# Designing a minibinder for peptidylprolyl isomerase

Target, peptidylprolyl isomerase: MIEGTGASPTVSDTVEVHYHGTLTDGTVFDSSVDRGATIKFGLGQVIKGWQEGLAMMKEGGKATLVIPSELAYGDNGSGGAVPPGATLKFEVELFKVNP

Starting binder: SRYMRALEEAKKEGLSPIQRMVAVAFEMVKNSKVDVKEIERVADELAKDMSTEDLRRSIAILGSIFPPVENTKLLSKRFEKIYKARQ

This is the structural model for those sequences.
Amino acid sequence: MIEGTGASPTVSDTVEVHYHGTLTDGTVFDSSVDRGATIKFGLGQVIKGWQEGLAMMKEGGKATLVIPSELAYGDNGSGGAVPPGATLKFEVELFKVNP
Amino acid sequence: SRYMRALEEAKKEGLSPIQRMVAVAFEMVKNSKVDVKEIERVADELAKDMSTEDLRRSIAILGSIFPPVENTKLLSKRFEKIYKARQ
């Protein structure tokens, strides 16, 4: 993965990212890369796996987050793209903290 | 309403339809009060500028990045209804 050189986000920050999300079998459940546009999220309002994973990154970095179901959607899943008990894999590129 | 104000601010900033949905959903995660009619109202307003693909992607985002709270589940459910009606 690529370590960034800028700030690390906290849960109070907004992040601008590209991401590519897959299940462990390779099924793509979502991807901003496929859309061709970055997206901004308030980090404190997303799943805990993202909060923990992005807090270890620095602005300009790229990482793979492997998020166990306890930090995502647990035994219930999301009722759609994420089945019960699923581990999520996100390839994340962090462009800006507080853009 | 709280959600309609968030939508109006997102439009004022020139955000894309998906980014507007994210801004509104952020307010829904923060709000412990559940108001089905207000959520359906703002969902319908958001959808006016959404393509069918925007709707599908919004449902994916709500179910893969946002925590599974009641407000965002209701938002996703309303988007699914609109998506099916367009088929």

All structures and binding effects here are computed, and none has been tested experimentally.

## Trial 1: p.Val22Thr/p.Phe66Trp

Binder Val22 rests against target Ile39 and Phe41, while loop residue Phe66 touches Phe41 and hydrogen-bonds through its backbone to target Tyr73. Mutating both is computed to be highly unfavorable, so the starting design remains the reference. No reliable binding arrangement emerges, leaving no contacts to explain the result.

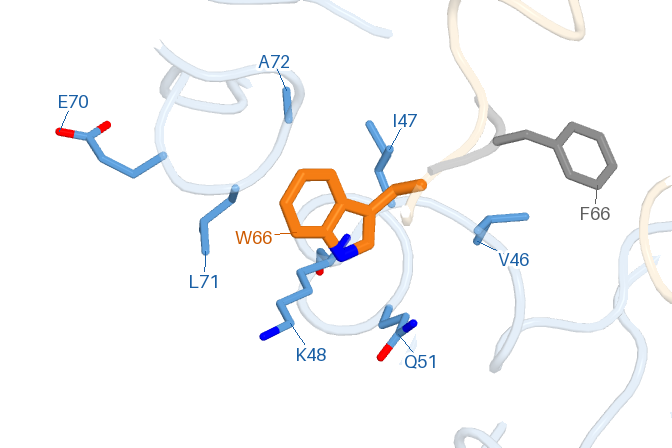
Binder p.Phe66Trp, overlaid on the earlier pose near target Val46, Ile47 and Gln51, with the old side chain gray, the new one orange and target residues blue. Each close-up shows one of several predicted models, with close polar atoms joined by dashes; the text goes by what most predictions agree on, which may be fewer bonds.

## Trial 2: p.Phe26Arg/p.Pro67Leu

Phe26, in the binder's second helix, lies against target Gly42 and Gln45, and loop residue Pro67 meets Gln45 and Val46. Predicted binding is much stronger, and this variant becomes the reference.

Arg26 hydrogen-bonds to target Thr14. Leu67 extends its reach to Ile47 and forms a backbone-to-backbone hydrogen bond with Gln45. Proline lacks a backbone NH, so replacing it plausibly supplies a missing donor, though the two mutations share the credit.

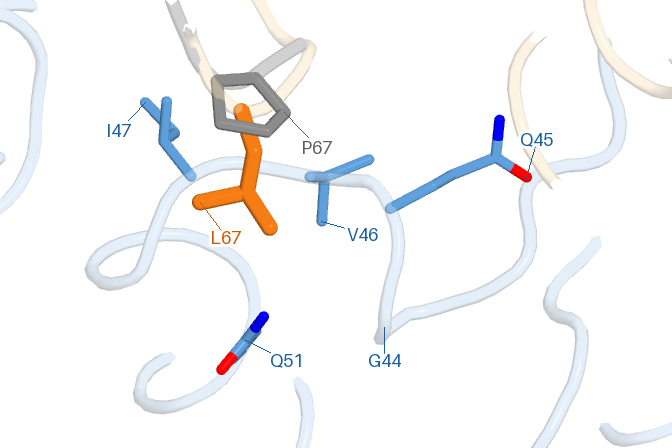
Binder p.Pro67Leu beside target Gln45, Val46 and Ile47.

## Trial 3: p.Gln19Phe/p.Pro68Asn

Binder Gln19 touches target Lys40 and hydrogen-bonds to its backbone, and Pro68 sits against target Tyr73. The calculation strongly disfavors the pair, and the reference stays. The binder cannot be placed with confidence. Phenylalanine's side chain cannot make glutamine's hydrogen bond and asparagine may loosen the loop, but neither explanation is established.

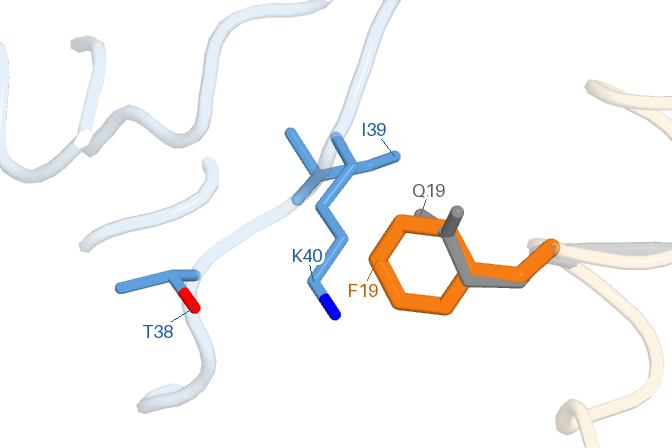
Binder p.Gln19Phe, overlaid on the earlier pose near target Thr38, Ile39 and Lys40.

## Trial 4: p.Arg26Asn/p.Leu62Met

Binder Arg26 contacts target Thr14 and Gln45, while Leu62, in the fourth helix, only grazes Tyr73. These mutations are predicted to stabilize the complex, and both enter the reference.

Asn26 keeps Gln45 but gives up the Thr14 hydrogen bond, which therefore looks dispensable. Met62 remains peripheral. Binder Ile61 gains target Arg35 and Ile39, and Ser64 gains Asp30, so the benefit may come from a better-seated fourth helix.

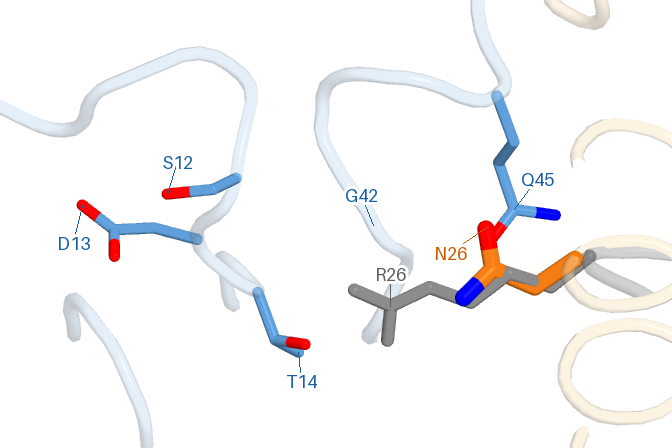
Binder p.Arg26Asn near target Thr14, Gly42 and Gln45.

## Trial 5: p.Ser64Thr/p.Leu67Glu

Binder Ser64 touches target Phe29 and hydrogen-bonds to Asp30, and Leu67 covers target Gln45, Val46 and Ile47. The double mutation is predicted to destabilize the complex greatly and is dropped.

Thr64 keeps Phe29 and bonds to Tyr73 through its backbone, but loses Asp30. Glu67 retains only the backbone bond to Gln45, probably because a carboxylate suits the nonpolar patch poorly. Binder Gln19 also loses target Lys40.

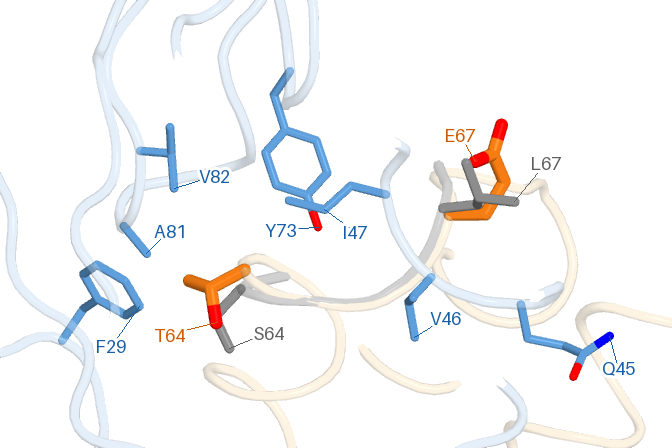
Binder p.Ser64Thr/p.Leu67Glu with target Phe29, Gln45, Val46, Ile47 and Tyr73.

## Trial 6: p.Val22Leu/p.Leu67Phe

Both mutations enlarge a hydrophobic binder residue: Val22, which meets target Phe41 and Gln45, and Leu67, which lies over Gln45, Val46 and Ile47. Predicted binding is far weaker, so neither is kept.

Leu22 touches only target Ile39. Phe67 holds Val46 and the backbone bond to Gln45 but misses Ile47, and binder Gln19 lets go of Lys40. Shape seems to matter here as well as hydrophobicity.

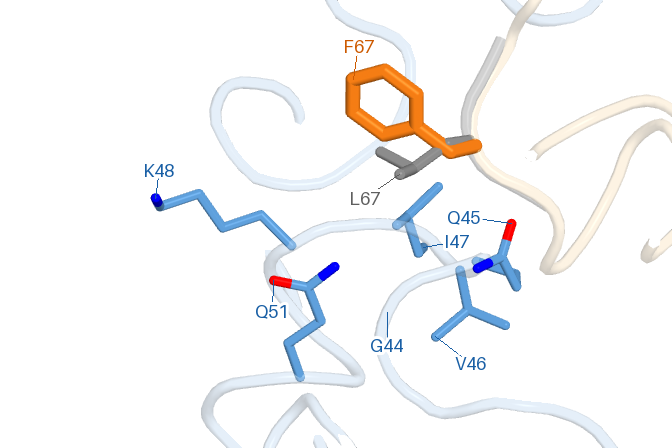
Binder p.Leu67Phe alongside target Gln45, Val46 and Ile47.

## Trial 7: p.Ser64Thr/p.Val69Thr

Binder Ser64 sits by target Phe29 and Asp30, whereas loop residue Val69 has no lasting target contact. The change is computed to be very unfavorable, and the reference holds.

Thr64 touches target Phe29, Val82 and Tyr73 but again loses Asp30, while Thr69 stays off the interface. Binder Gln19 moves its hydrogen bond from target Lys40 to Thr38. Even an added methyl at position 64 may disturb the fit, although Thr69 could affect the loop.

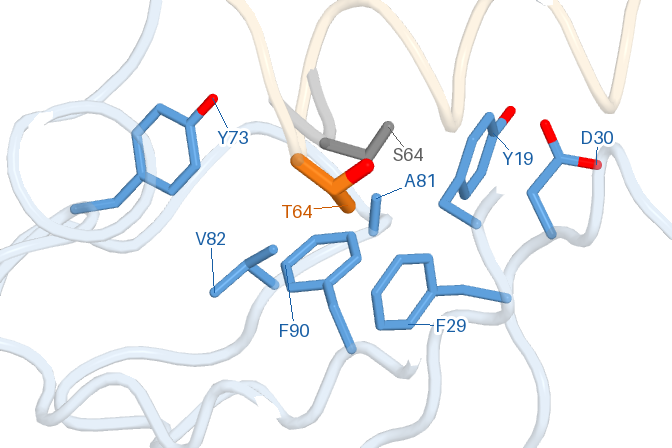
Binder p.Ser64Thr among target Phe29, Asp30, Tyr73 and Val82.

## Trial 8: p.Ala6Val/p.Leu67Glu

Ala6, in the binder's first helix, makes no regular target contact, while Leu67 spans target Gln45 through Ile47. This combination is heavily disfavored by the calculation and set aside.

Val6 makes no steady contact either. Glu67 again keeps its backbone bond without leucine's side-chain contacts, and the link between binder Gln19 and target Lys40 disappears. The same pattern with a different partner mutation points toward glutamate as the likely cause.

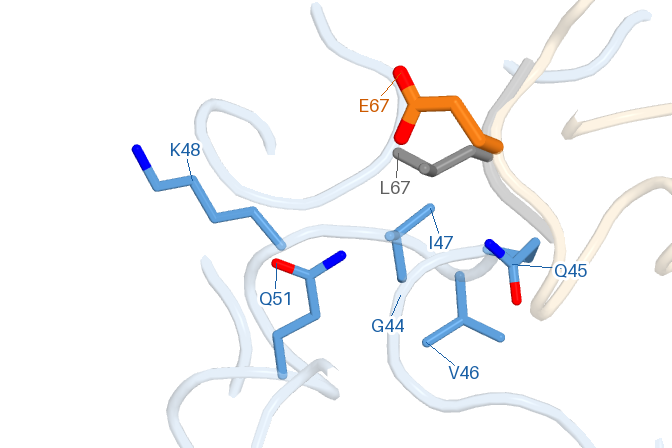
Binder p.Leu67Glu next to target Gln45, Val46 and Ile47.

## Trial 9: p.Met21Phe/p.Leu67Lys

Binder Met21 has no persistent target partner, and Leu67 occupies the patch formed by target Gln45, Val46 and Ile47. Binding is predicted to be much weaker, leaving the reference unchanged.

Phe21 stays out of the interface. Lys67 touches Gln45 and Val46 and adds a hydrogen bond to the target Gly44 backbone, yet misses Ile47. Binder Gln19 loses Lys40 too. Neither charge appears to replace leucine's compact, nonpolar fit.

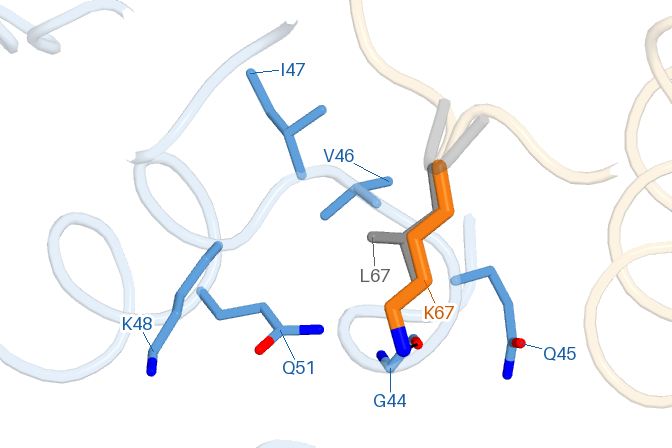
Binder p.Leu67Lys near target Gly44, Gln45, Val46 and Ile47.

## Trial 10: p.Ser64Phe/p.Pro68Trp

Aromatic residues replace binder Ser64, beside target Phe29 and Asp30, and Pro68, against Tyr73. A large destabilization is predicted, and the variant is discarded.

The binder shifts as Phe64 enters the pocket lined by target Tyr19, Trp50 and Phe90, which binder Ile65 fills in the reference. Trp68 only brushes target Gly44 and Val46, and the second helix loses its contacts from Gln19 to Lys40 and Val22 to Phe41. The new pocket contacts apparently cannot pay for the rearrangement.

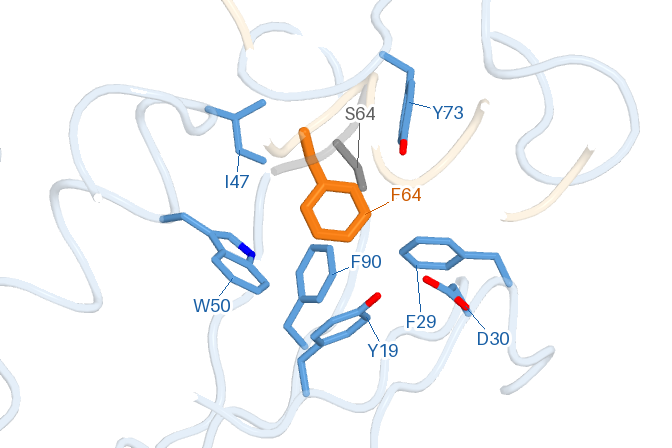
Binder p.Ser64Phe with target Tyr19, Trp50 and Phe90, the old binder overlaid on the new pose.

## Trial 11: p.Gln19Trp/p.Val22Gln

On the binder's second helix, Gln19 bonds to the target Lys40 backbone and Val22 leans on Phe41. The calculation finds these mutations strongly unfavorable, so the reference stands. The modeled placement is too uncertain to interpret, though trading a backbone-binding amide for a bulky ring and a small hydrophobe for a polar chain could each be costly.

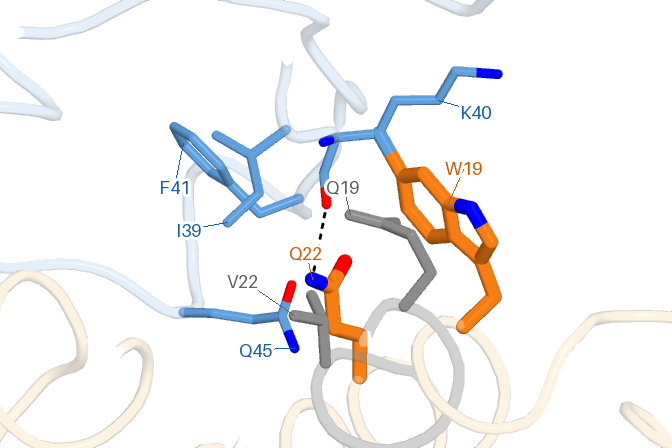
Binder p.Gln19Trp/p.Val22Gln facing target Ile39, Lys40, Phe41 and Gln45.

## Trial 12: p.Asn26Ala/p.Gly63Ala

Binder Asn26 touches target Gln45, and the Gly63 backbone hydrogen-bonds to target Ser78. With alanine at both positions, predicted binding is weaker, and the mutations are not retained.

Ala26 still meets Gln45. Ala63 exchanges the Ser78 bond for contacts with target Tyr73 and Val82, the binder shifts, and its Ile61 loses Arg35 and Ile39. Glycine may allow a close approach that a methyl group obstructs.

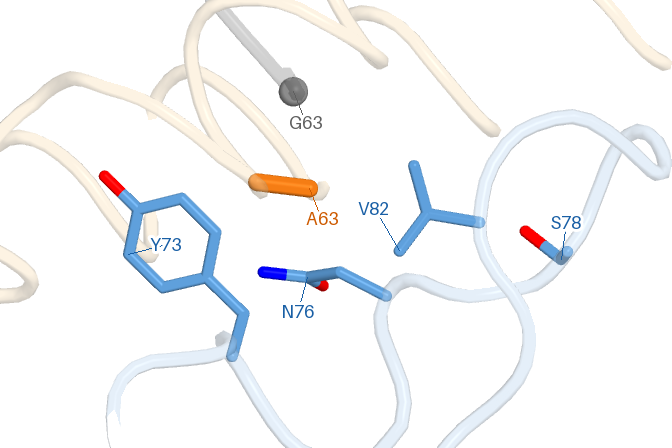
Binder p.Gly63Ala beside target Tyr73, Ser78 and Val82.

## Trial 13: p.Val22Trp/p.Ile61Ala

One binder residue grows and another shrinks: Val22, next to target Phe41, and Ile61, against Arg35 and Ile39. The exchange is strongly disfavored by the calculation and goes no further.

Trp22 spreads over target Ile39, Phe41, Gln45 and Val46, but Ala61 makes only faint contact with Tyr19 and Asp30. Binder Ile65 loses Phe41. The larger ring seemingly fails to compensate for looser packing along the fourth helix.

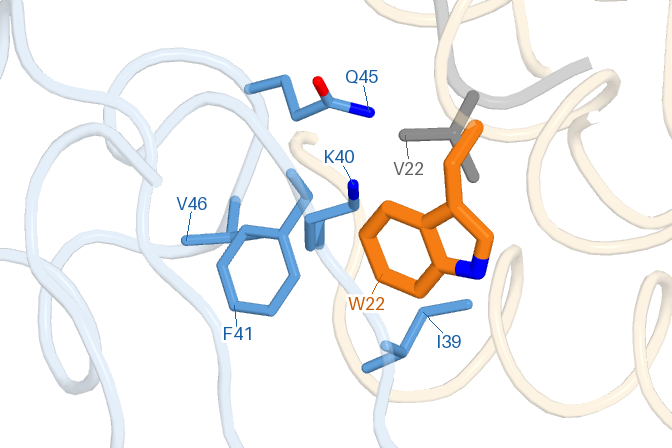
Binder p.Val22Trp against target Ile39, Phe41, Gln45 and Val46.

## Trial 14: p.Ser64Arg/p.Ile65Glu

Binder Ser64 bonds to target Asp30, while Ile65 nestles among target Tyr19, Phe41, Trp50 and Phe90. Charging both positions is predicted to destabilize the complex severely, and the reference is kept. No dependable docking geometry is found. Burying glutamate in an aromatic pocket would carry a steep desolvation cost, and arginine may be too large for its site.

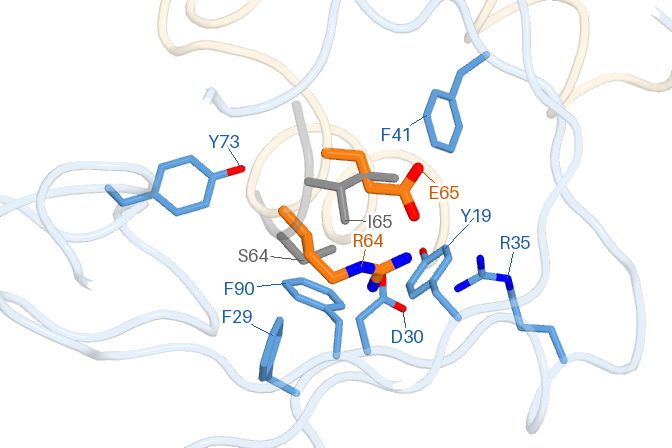
Binder p.Ser64Arg/p.Ile65Glu, overlaid on the earlier pose near target Tyr19, Asp30, Phe41 and Phe90.

## Trial 15: p.Asn26Gln/p.Ile65Gln

Glutamine replaces binder Asn26, at target Gln45, and Ile65, which fills the aromatic pocket and makes backbone bonds to target Ile47 and Tyr73. The result is computed to be unfavorable and is not carried forward.

Gln26 adds a hydrogen bond to the target Gly42 backbone, and Gln65 preserves isoleucine's contacts. Touching the same residues need not be equally favorable, however: a polar amide probably pays a price for leaving water.

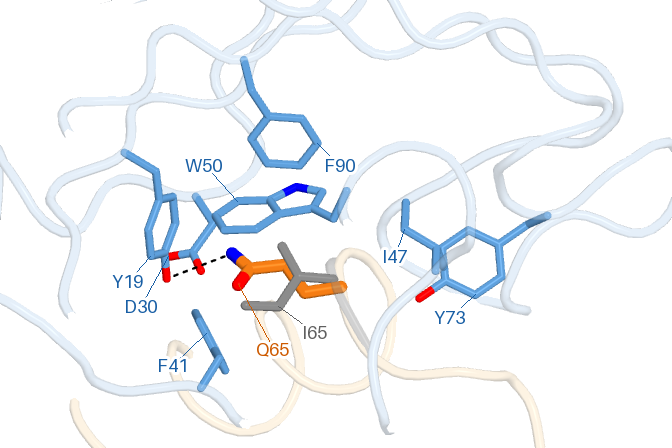
Binder p.Ile65Gln among target Tyr19, Phe41, Trp50 and Phe90.

## Trial 16: p.Gln19Met/p.Ser64Met

Methionine replaces two binder hydrogen-bonding residues, Gln19 at target Lys40 and Ser64 at Asp30. Predicted binding weakens sharply, and both mutations are dropped.

Like Phe64, Met64 moves in among target Tyr19, Trp50 and Phe90 as the binder repositions. Met19 merely skims the target around Thr38, and binder Val22 and Asn26 lose Phe41 and Gln45. A larger hydrophobe at position 64 may draw the helix out of register.

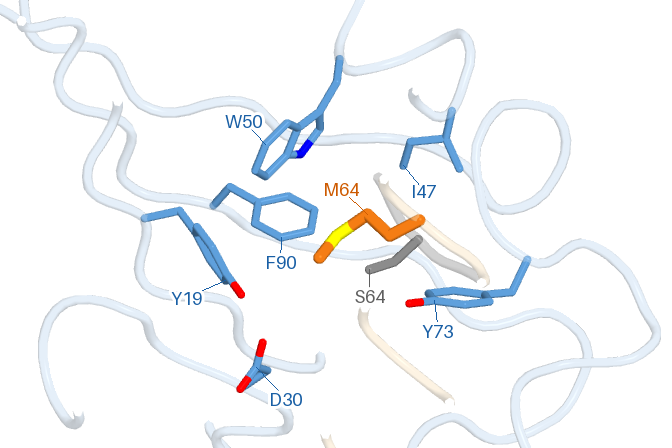
Binder p.Ser64Met with target Tyr19, Ile47, Trp50 and Phe90, the old binder overlaid on the new pose.

## Trial 17: p.Arg57Ile/p.Phe66Met

Arg57, on the binder's fourth helix, lies against target Arg35. Binder Phe66 touches target Gln45 and bonds through its backbone to Tyr73. The calculation favors this pair, making it the new reference.

Ile57 keeps the Arg35 contact without placing positive charges side by side, a plausible source of the gain. Met66 retains only the Tyr73 bond, suggesting that the ring is unnecessary. Binder Ile61 moves to target Phe41, and Ala60 takes over from Ser64 at Asp30. Neither mutation is tested alone.

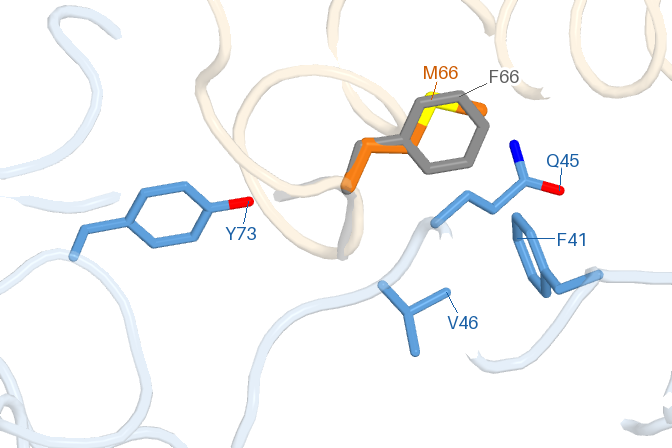
Binder p.Phe66Met near target Phe41, Gln45, Val46 and Tyr73.

## Trial 18: p.Ile18Val/p.Ser64Arg

Binder Ile18 lightly contacts target Ile39, and Ser64 now touches Phe29 with a backbone bond to Tyr73. The mutations are computed to be highly unfavorable, so the reference stays.

Val18 is similarly marginal. Arg64 keeps serine's contacts, reaches target Val82 and hydrogen-bonds to the Ala81 backbone. These contacts do not explain the loss, though every variant that enlarges position 64 fares poorly.

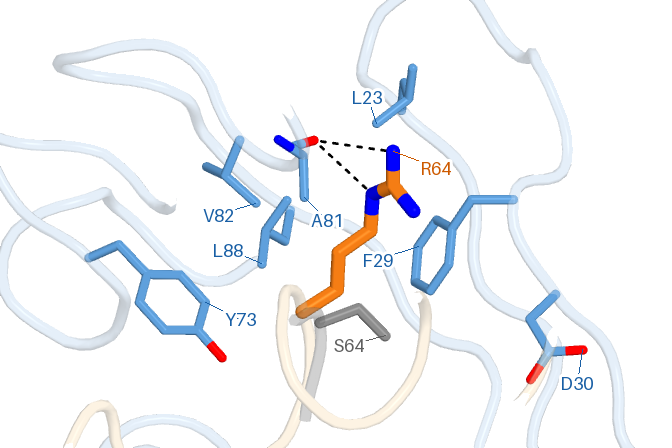
Binder p.Ser64Arg beside target Phe29, Tyr73, Ala81 and Val82.

## The final design

The best design comes from trial 17 and carries p.Phe26Asn/p.Arg57Ile/p.Leu62Met/p.Phe66Met/p.Pro67Leu. Its interface is modeled with confidence, and its predicted binding is far stronger than the starting binder's.

Final binder: SRYMRALEEAKKEGLSPIQRMVAVANEMVKNSKVDVKEIERVADELAKDMSTEDLRISIAIMGSIMLPVENTKLLSKRFEKIYKARQ

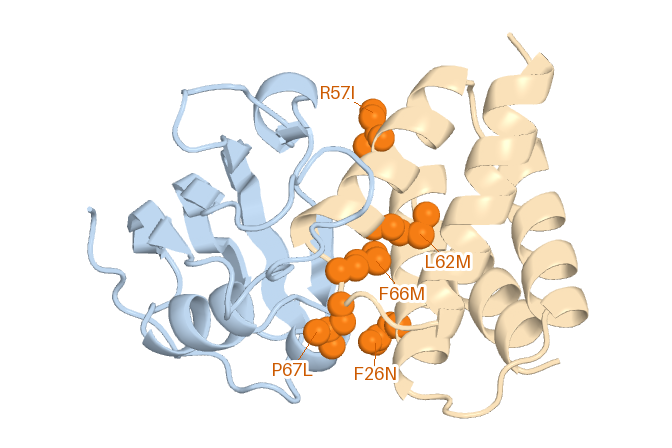
The final complex, with the target pale blue, the binder pale orange and side chains that differ from the start as orange spheres.

## What this target wants

The predictions favor a hydrophobic anchor, binder Ile65, in the pocket formed by target Tyr19, Phe41, Val46, Trp50 and Phe90. Backbone hydrogen bonds surround it, running from binder residues 63–67 to target Ser78, Tyr73, Ile47 and Gln45. Small residues, Gly63 and Ser64, appear to suit the approach to the pocket. At binder position 67, leucine is preferred, offering both a backbone donor and a side chain that reaches target Ile47.

Around this core, the favored design keeps Gln19 bonded to the target Lys40 backbone, compact hydrophobic Val22 and Ile61 against Phe41, Asn26 at Gln45, and Pro68 against Tyr73. It also places an uncharged residue at position 57, opposite target Arg35.

Because the mutations come in pairs, each individual preference is an inference. Taken together, the calculations argue against extra bulk at binder positions 63 and 64, polar side chains at 65, charged or aromatic ones at 67, and changes that pull Gln19 away from target Lys40.